Side-chain swaps in a minibinder for an Acinetobacter Imm33-like protein

The starting design is a 71-residue helical minibinder set against the strands and loops of its target, an Imm33-like domain-containing protein from Acinetobacter. All structures and binding effects here are computed, not measured.

Target: MVAVALDSLGKIPITGIRNILEEGENISWFFYCGEFSEDDDFFKPMHISHLENYLPEVIPYLALEEGFRFVIDKQGYEDVWKEE

Starting design: QSLTELFARTFRPEYERASAFYRGSGVAELLTPAQRERLEELIAEGNEAQFVVAFRRALRENGLARYLSQF

This is the structural model for those sequences.
């Protein structure tokens, strides 16, 4: 399972964050497009098998370890960093 | 707690370091006026995740990536 801001799809940039899993959690990856929103329903759970259909651009980043974050756009911007 | 709350909490420590550096280092004067305006809006809105993302991008766009290790 991953978390995706479905209503944000189509916006730029694309942001991905791989949180460090704690006990009882099963969602590590969070993806959103455009700007983050604090609305409680901003993120929706999605089975990872559907991710490529909605956000093919993030597939190359899935091997990043827990704690990593990235921001990309369609014009060559890429920022990848790890928060520990 | 919601997924959104869990996500937002992840950025709190990073935001605190980044915003302190933004305010205290003088680096804000090296950004464009538009970039500063946007960063100030994000602080006022309390959108911590977007502040971090936008500040990192503003530093890179101005050739200031060397500062990314300072916070």
């Amino acid at each position: 399972m991953v978390a995706v801001a479905l209503d944000s799809l189509g916006k730029i940039p694309i942001t991905g964050i791989r949180n460090i899993l704690e006990e009882g959690e099963n969602i590590s990856w969070f993806f959103y497009c455009g700007e983050f929103s604090e609305d409680d329903d901003f993120f929706k759970p999605m089975h990872i098998s559907h991710l490529e259909n909605y956000l093919p651009e993030v597939i190359p980043y899935l091997a990043l370890e827990e704690g990593f974050r990235f921001v990309i756009d369609k014009q060559g911007y890429e920022d990848v960093w790890k928060e520990e | 707690q919601s997924l959104t709350e869990l996500f937002a909490r992840t950025f709190r420590p990073e935001y605190e370091r980044a915003s302190a550096f933004y305010r205290g280092s003088g680096v804000a004067e090296l950004l464009t006026p538009a970039q500063r305006e946007r960063l100030e809006e994000l602080i006022a809105e309390g959108n911590e995740a977007q502040f971090v993302v936008a500040f990192r991008r503003a530093l890179r766009e101005n050739g200031l990536a060397r500062y990314l290790s300072q916070f």

Binder helix 1 lays L3, F7 and F11 across a hydrophobic patch that includes target I17, F30 and F43. Helix 2 reaches target E35, while helix 3 spans target Y32, V71, D73 and D79. Each variant is compared with the template, the best design so far. Swaps always name binder residues.

Q: Binder E41, in helix 2, has no steady contact with the target. Is E41R worth making?

A: Probably, yes. A gain in binding is predicted, and E41R joins the template. The arginine forms a salt bridge with target E35, so opposite charge likely suits this acidic loop.

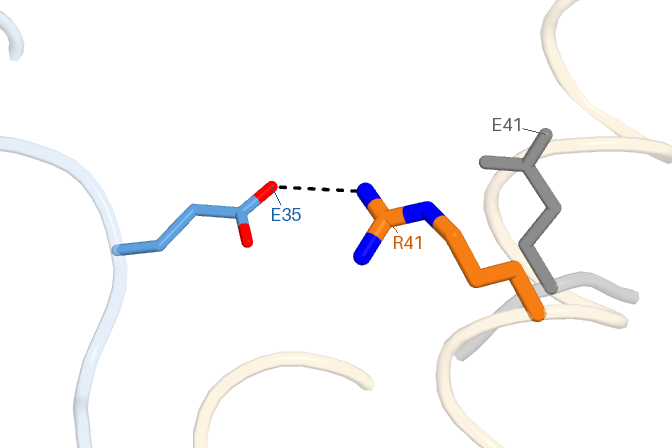
E41R beside target E35, with the old side chain gray, the new one orange and target residues blue. Dashes in these pictures mark polar contacts in a single prediction; the text goes by what most predictions agree on, which may be fewer bonds.

Q: Binder R56, in helix 3, pairs with target D79 and lies against W81. Would R56M bind more weakly or more strongly?

A: Far more weakly, by prediction, so the template stands. No reliable pose emerges. Methionine cannot form the salt bridge, a plausible cause.

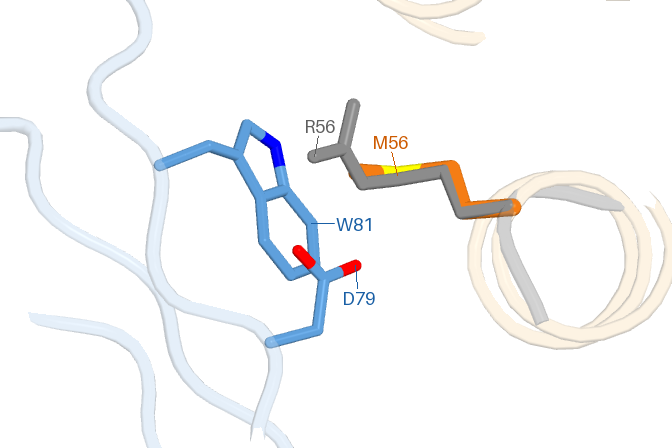
R56M laid onto the earlier design's pose, with target D79 and W81.

Q: Binder S2, in the opening loop, touches target D40. True or false: S2D would impair recognition?

A: True, predicted recognition suffers badly, and serine stays. The variant cannot be placed with confidence, but repulsion from target D40 is a reasonable guess.

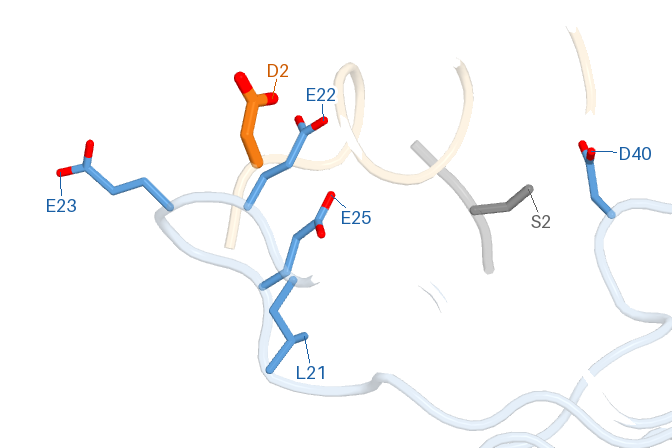
S2D laid onto the earlier design's pose, with target E22, E23, E25 and D40.

Q: In helix 1, binder L6 touches target E25 and F30, while binder T10 hydrogen-bonds to target N19 and, through its backbone, R69. Any penalty from L6Q with T10I?

A: None; a large bonus is predicted, and both enter the template. Both new side chains rest on target F30, and the other contacts disappear. Isoleucine may suit the aromatic ring better than threonine, though neither swap is tested alone.

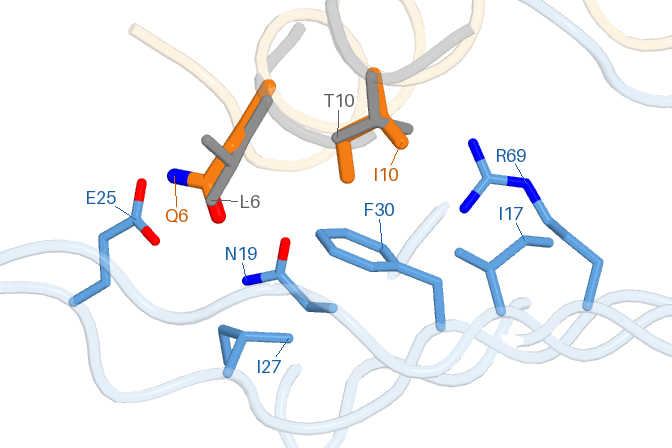
L6Q and T10I with target N19, E25, F30 and R69.

Q: Binder A49, in helix 3, sits against target F36. Does A49K strengthen or weaken the complex?

A: It greatly weakens the modelled complex and is dropped. Lysine still touches target F36, but binder A8 loses that ring, and new contacts form elsewhere. The longer side chain may shift how the binder sits.

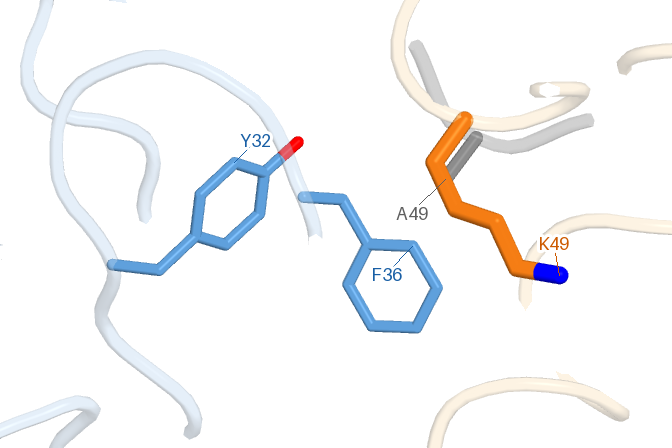
A49K with target Y32 and F36.

Q: Binder Q50, in helix 3, touches target E35 and hydrogen-bonds to Y32 and the F36 backbone. Would you keep Q50D or drop it?

A: Keep it; predicted binding improves, making this the template. Aspartate retains both bonds and also nestles against target F36. A snugger fit may outweigh the like charge of target E35.

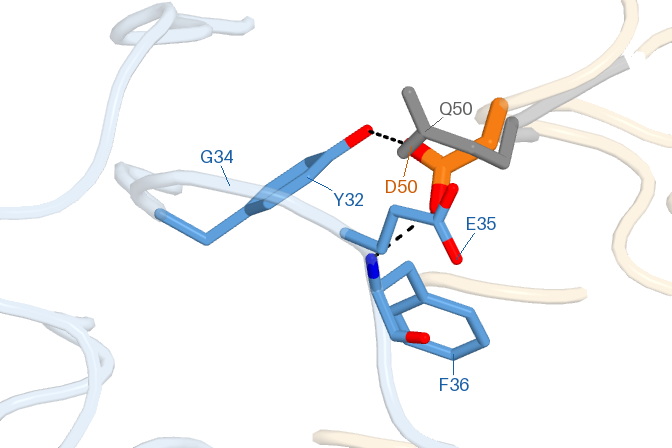
Q50D with target Y32, G34, E35 and F36.

Q: Binder V53, in helix 3, meets target V71. Is V53H worthwhile?

A: Probably not; binding is predicted to fall, so valine stays. Histidine adds a hydrogen bond to target Y32 and contact with W81, but binder Q6 loses target E25 and F30. Extra bulk here may unsettle helix 1.

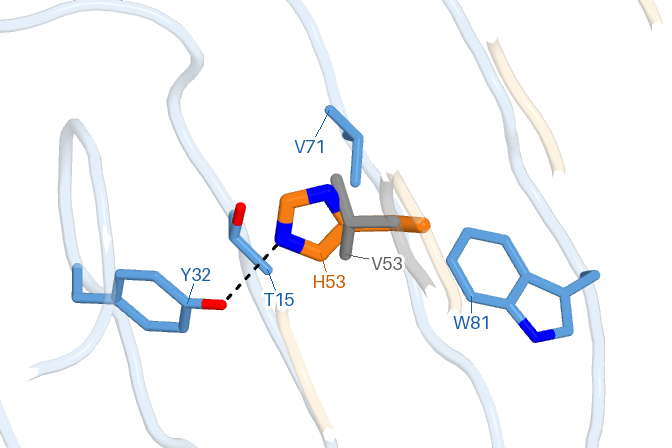
V53H with target T15, Y32, V71 and W81.

Q: Binder D50 hydrogen-bonds to target Y32 and the F36 backbone. Would D50L bind more weakly or more strongly?

A: Much weaker binding is expected, and aspartate remains. Leucine touches only target E35, which loses its salt bridges to binder R38 and R41. The missing hydrogen bonds, which glutamine also supplies, probably anchor this region.

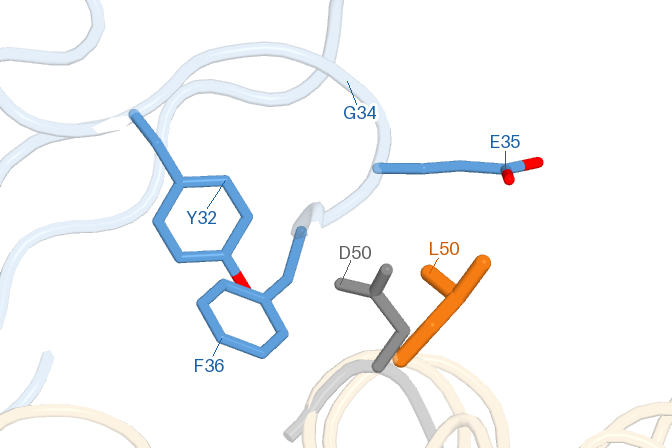
D50L with target Y32, G34, E35 and F36.

Q: Binder E14, in helix 1, pairs with target R69, hydrogen-bonds to W81 and touches E83; binder V53 meets target V71. Is it true that E14N with V53Q would impair recognition?

A: True, as modelled, so neither is kept. Asparagine trades the salt bridge for a hydrogen bond, while glutamine adds bonds to target T15 and Y32. Extra hydrogen bonds may not repay the cost of burying polar groups, but either swap could be responsible.

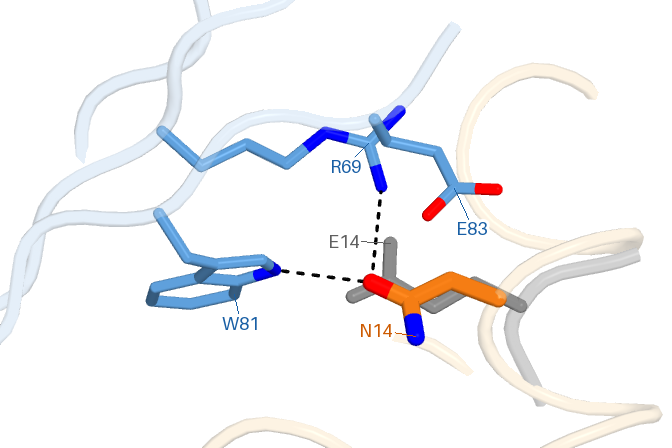
E14N with target R69, W81 and E83.

Q: In helix 1, binder T4 fits against target F36 and E38 through D40, bonding to the D39 backbone; binder I10 touches target F30. Any penalty from T4K with I10V?

A: Yes, a penalty is predicted, and the template holds. Lysine pairs with target D40 and bonds to the E38 backbone but leaves F36 and D39. Valine loses target F30, though its backbone bonds to R69. Lost packing at either site could explain it.

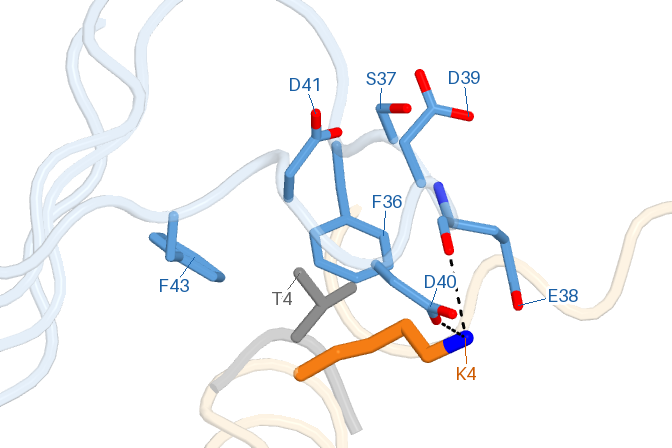
T4K with target F36, E38, D39 and D40.

Q: Binder F11, in helix 1, lies against target I17 and R69. Does F11M strengthen or weaken the complex?

A: It strengthens the predicted complex and is carried forward. Methionine touches only target I17. Its flexibility may ease the fit, but the contacts do not explain the gain.

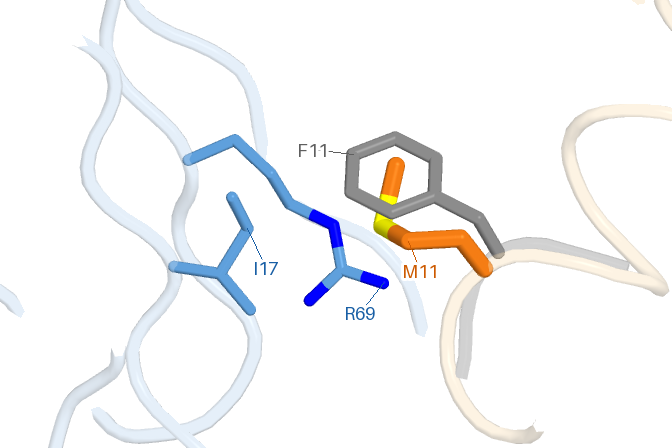
F11M with target I17 and R69.

Q: Binder L3 touches target I27, F43 and P45; binder R57, in helix 3, pairs with target D73 and leans on Y77. Keep or drop L3M with R57L?

A: Drop it; computed binding suffers. Methionine adds target K44, while leucine keeps Y77 but loses D73. The broken salt bridge is a suspect, though the swaps are not separated.

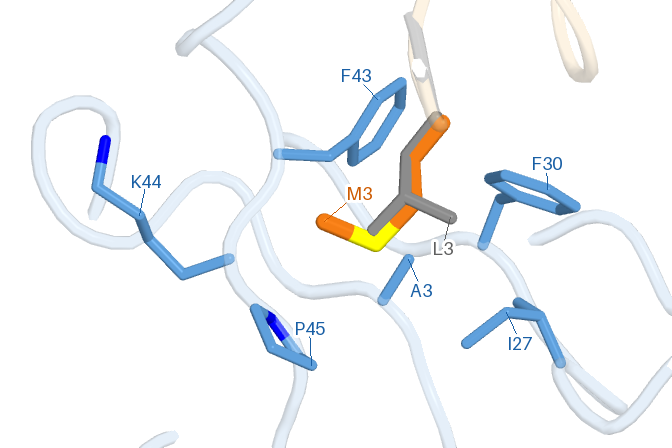
L3M with target I27, F43, K44 and P45.

Q: Binder L42, in helix 2, only grazes target E35. Is L42F worth it?

A: Not for binding; little change is expected, and leucine stays. The ring makes fuller contact with target E35, but probably gains little from an acidic partner.

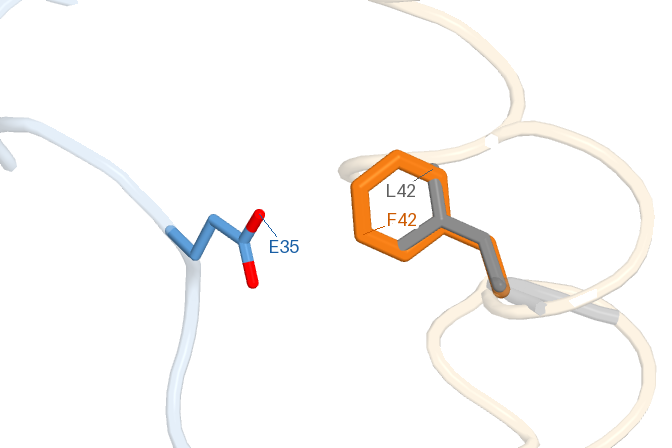
L42F with target E35.

Q: In helix 1, binder Q6 rests on target F30, and binder A8 brushes target F36. Would Q6L with A8R bind more weakly or more strongly?

A: Probably neither; predictions are roughly equal, and the template stands. Leucine keeps target F30 and arginine reaches F36. Unless the effects cancel, position 6 accepts either residue.

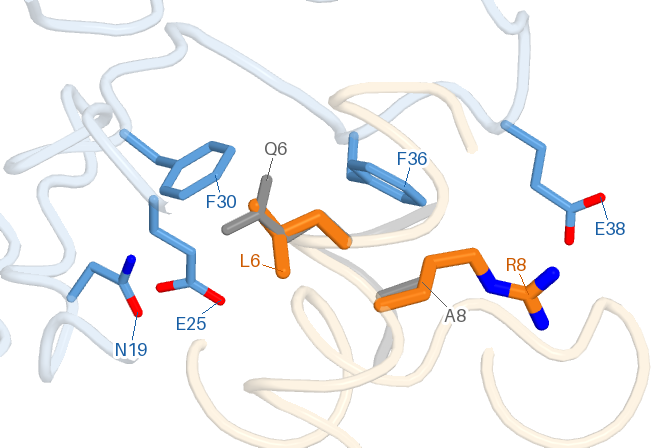
Q6L and A8R with target E25, F30, F36 and E38.

Q: Binder E14 sits between target R69, W81 and the like-charged E83. True or false: E14Q would impair recognition?

A: False; predicted recognition stays steady, as does the template. Glutamine hydrogen-bonds to all three. Relief from repulsion may offset the lost salt bridge.

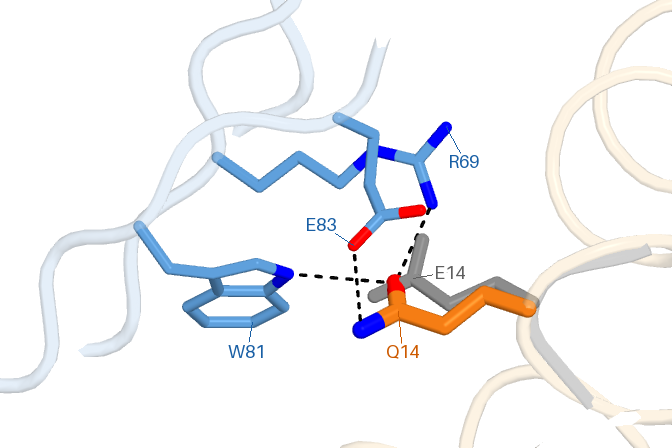
E14Q with target R69, W81 and E83.

Q: Binder R38, in helix 2, forms a salt bridge with target E35. Any penalty from R38K?

A: None is predicted, and no bonus either, so arginine remains. Lysine hardly reaches target E35; binder R41 may be partner enough for that acid.

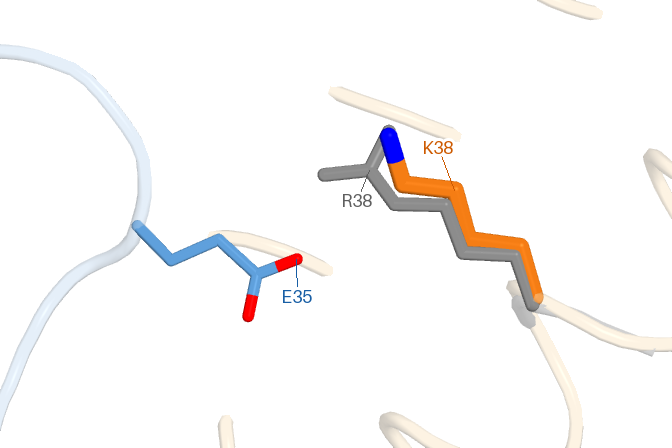
R38K with target E35.

Q: Binder I10 touches target F30, and binder E14 engages target R69, W81 and E83. Does I10D with E14R strengthen or weaken the complex?

A: It sharply weakens the computed complex and is set aside. Aspartate leaves target F30 for N19, near the acidic E22. Arginine pairs with target E83 but loses R69 and W81. Either change could be costly.

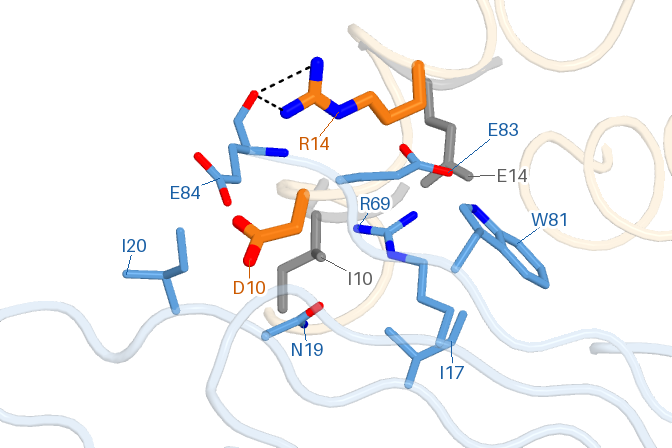
I10D and E14R with target N19, R69, W81 and E83.

Q: Binder E14 bridges to target R69 and bonds to W81. Would you keep E14D or drop it?

A: Either way; predicted binding is about level, and glutamate stays. Aspartate preserves the same contacts, suggesting that a shorter reach suffices.

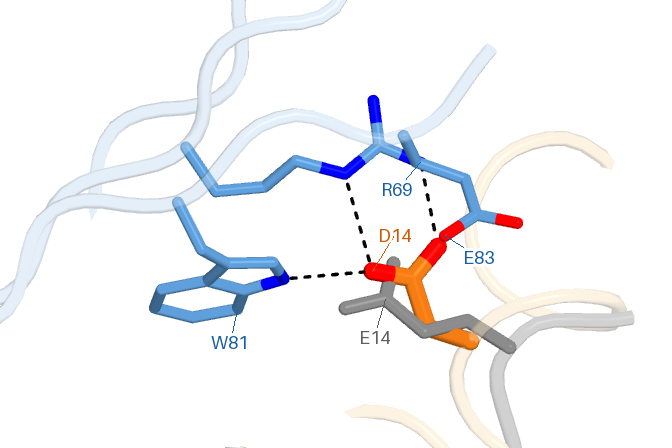
E14D with target R69, W81 and E83.

Q: Binder R57 pairs with target D73 and lies along Y77. Is R57V worth making?

A: Probably not; binding is predicted to fall steeply, so arginine stays. Valine retains target Y77 but loses D73, as leucine does, pointing to the salt bridge as the important contact.

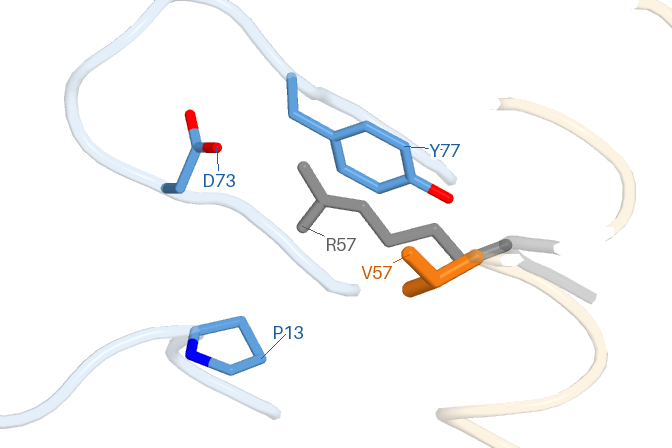
R57V with target P13, D73 and Y77.

The best design overall carries L6Q, T10I, F11M, E41R and Q50D. It is predicted to bind far better than the start, with a confidently modelled interface.

Final design: QSLTEQFARIMRPEYERASAFYRGSGVAELLTPAQRERLERLIAEGNEADFVVAFRRALRENGLARYLSQF

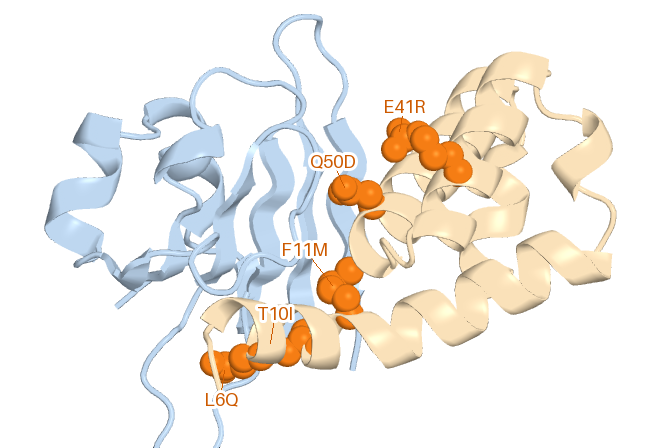
The final complex, with the target pale blue, the binder pale orange and side chains that differ from the start as orange spheres.

The predictions favor a binder whose helix 1 covers the target's hydrophobic patch with L3, F7, I10 and M11, while T4 grips the neighboring acidic loop. Of these, only methionine at 11 is supported by a lone swap. Binder position 14 accepts glutamate, aspartate or glutamine, each bonding to target R69 and W81.

Elsewhere, they favor binder arginines at 41, 56 and 57, facing target E35, D79 and D73 respectively. Binder position 50 needs a hydrogen-bond acceptor for target Y32 and the F36 backbone, with aspartate the best tried, and positions 49 and 53 fare best with compact alanine and valine. They argue against aspartate at binder position 2, lysine at 49, histidine at 53, and nonpolar replacements at 50, 56 or 57.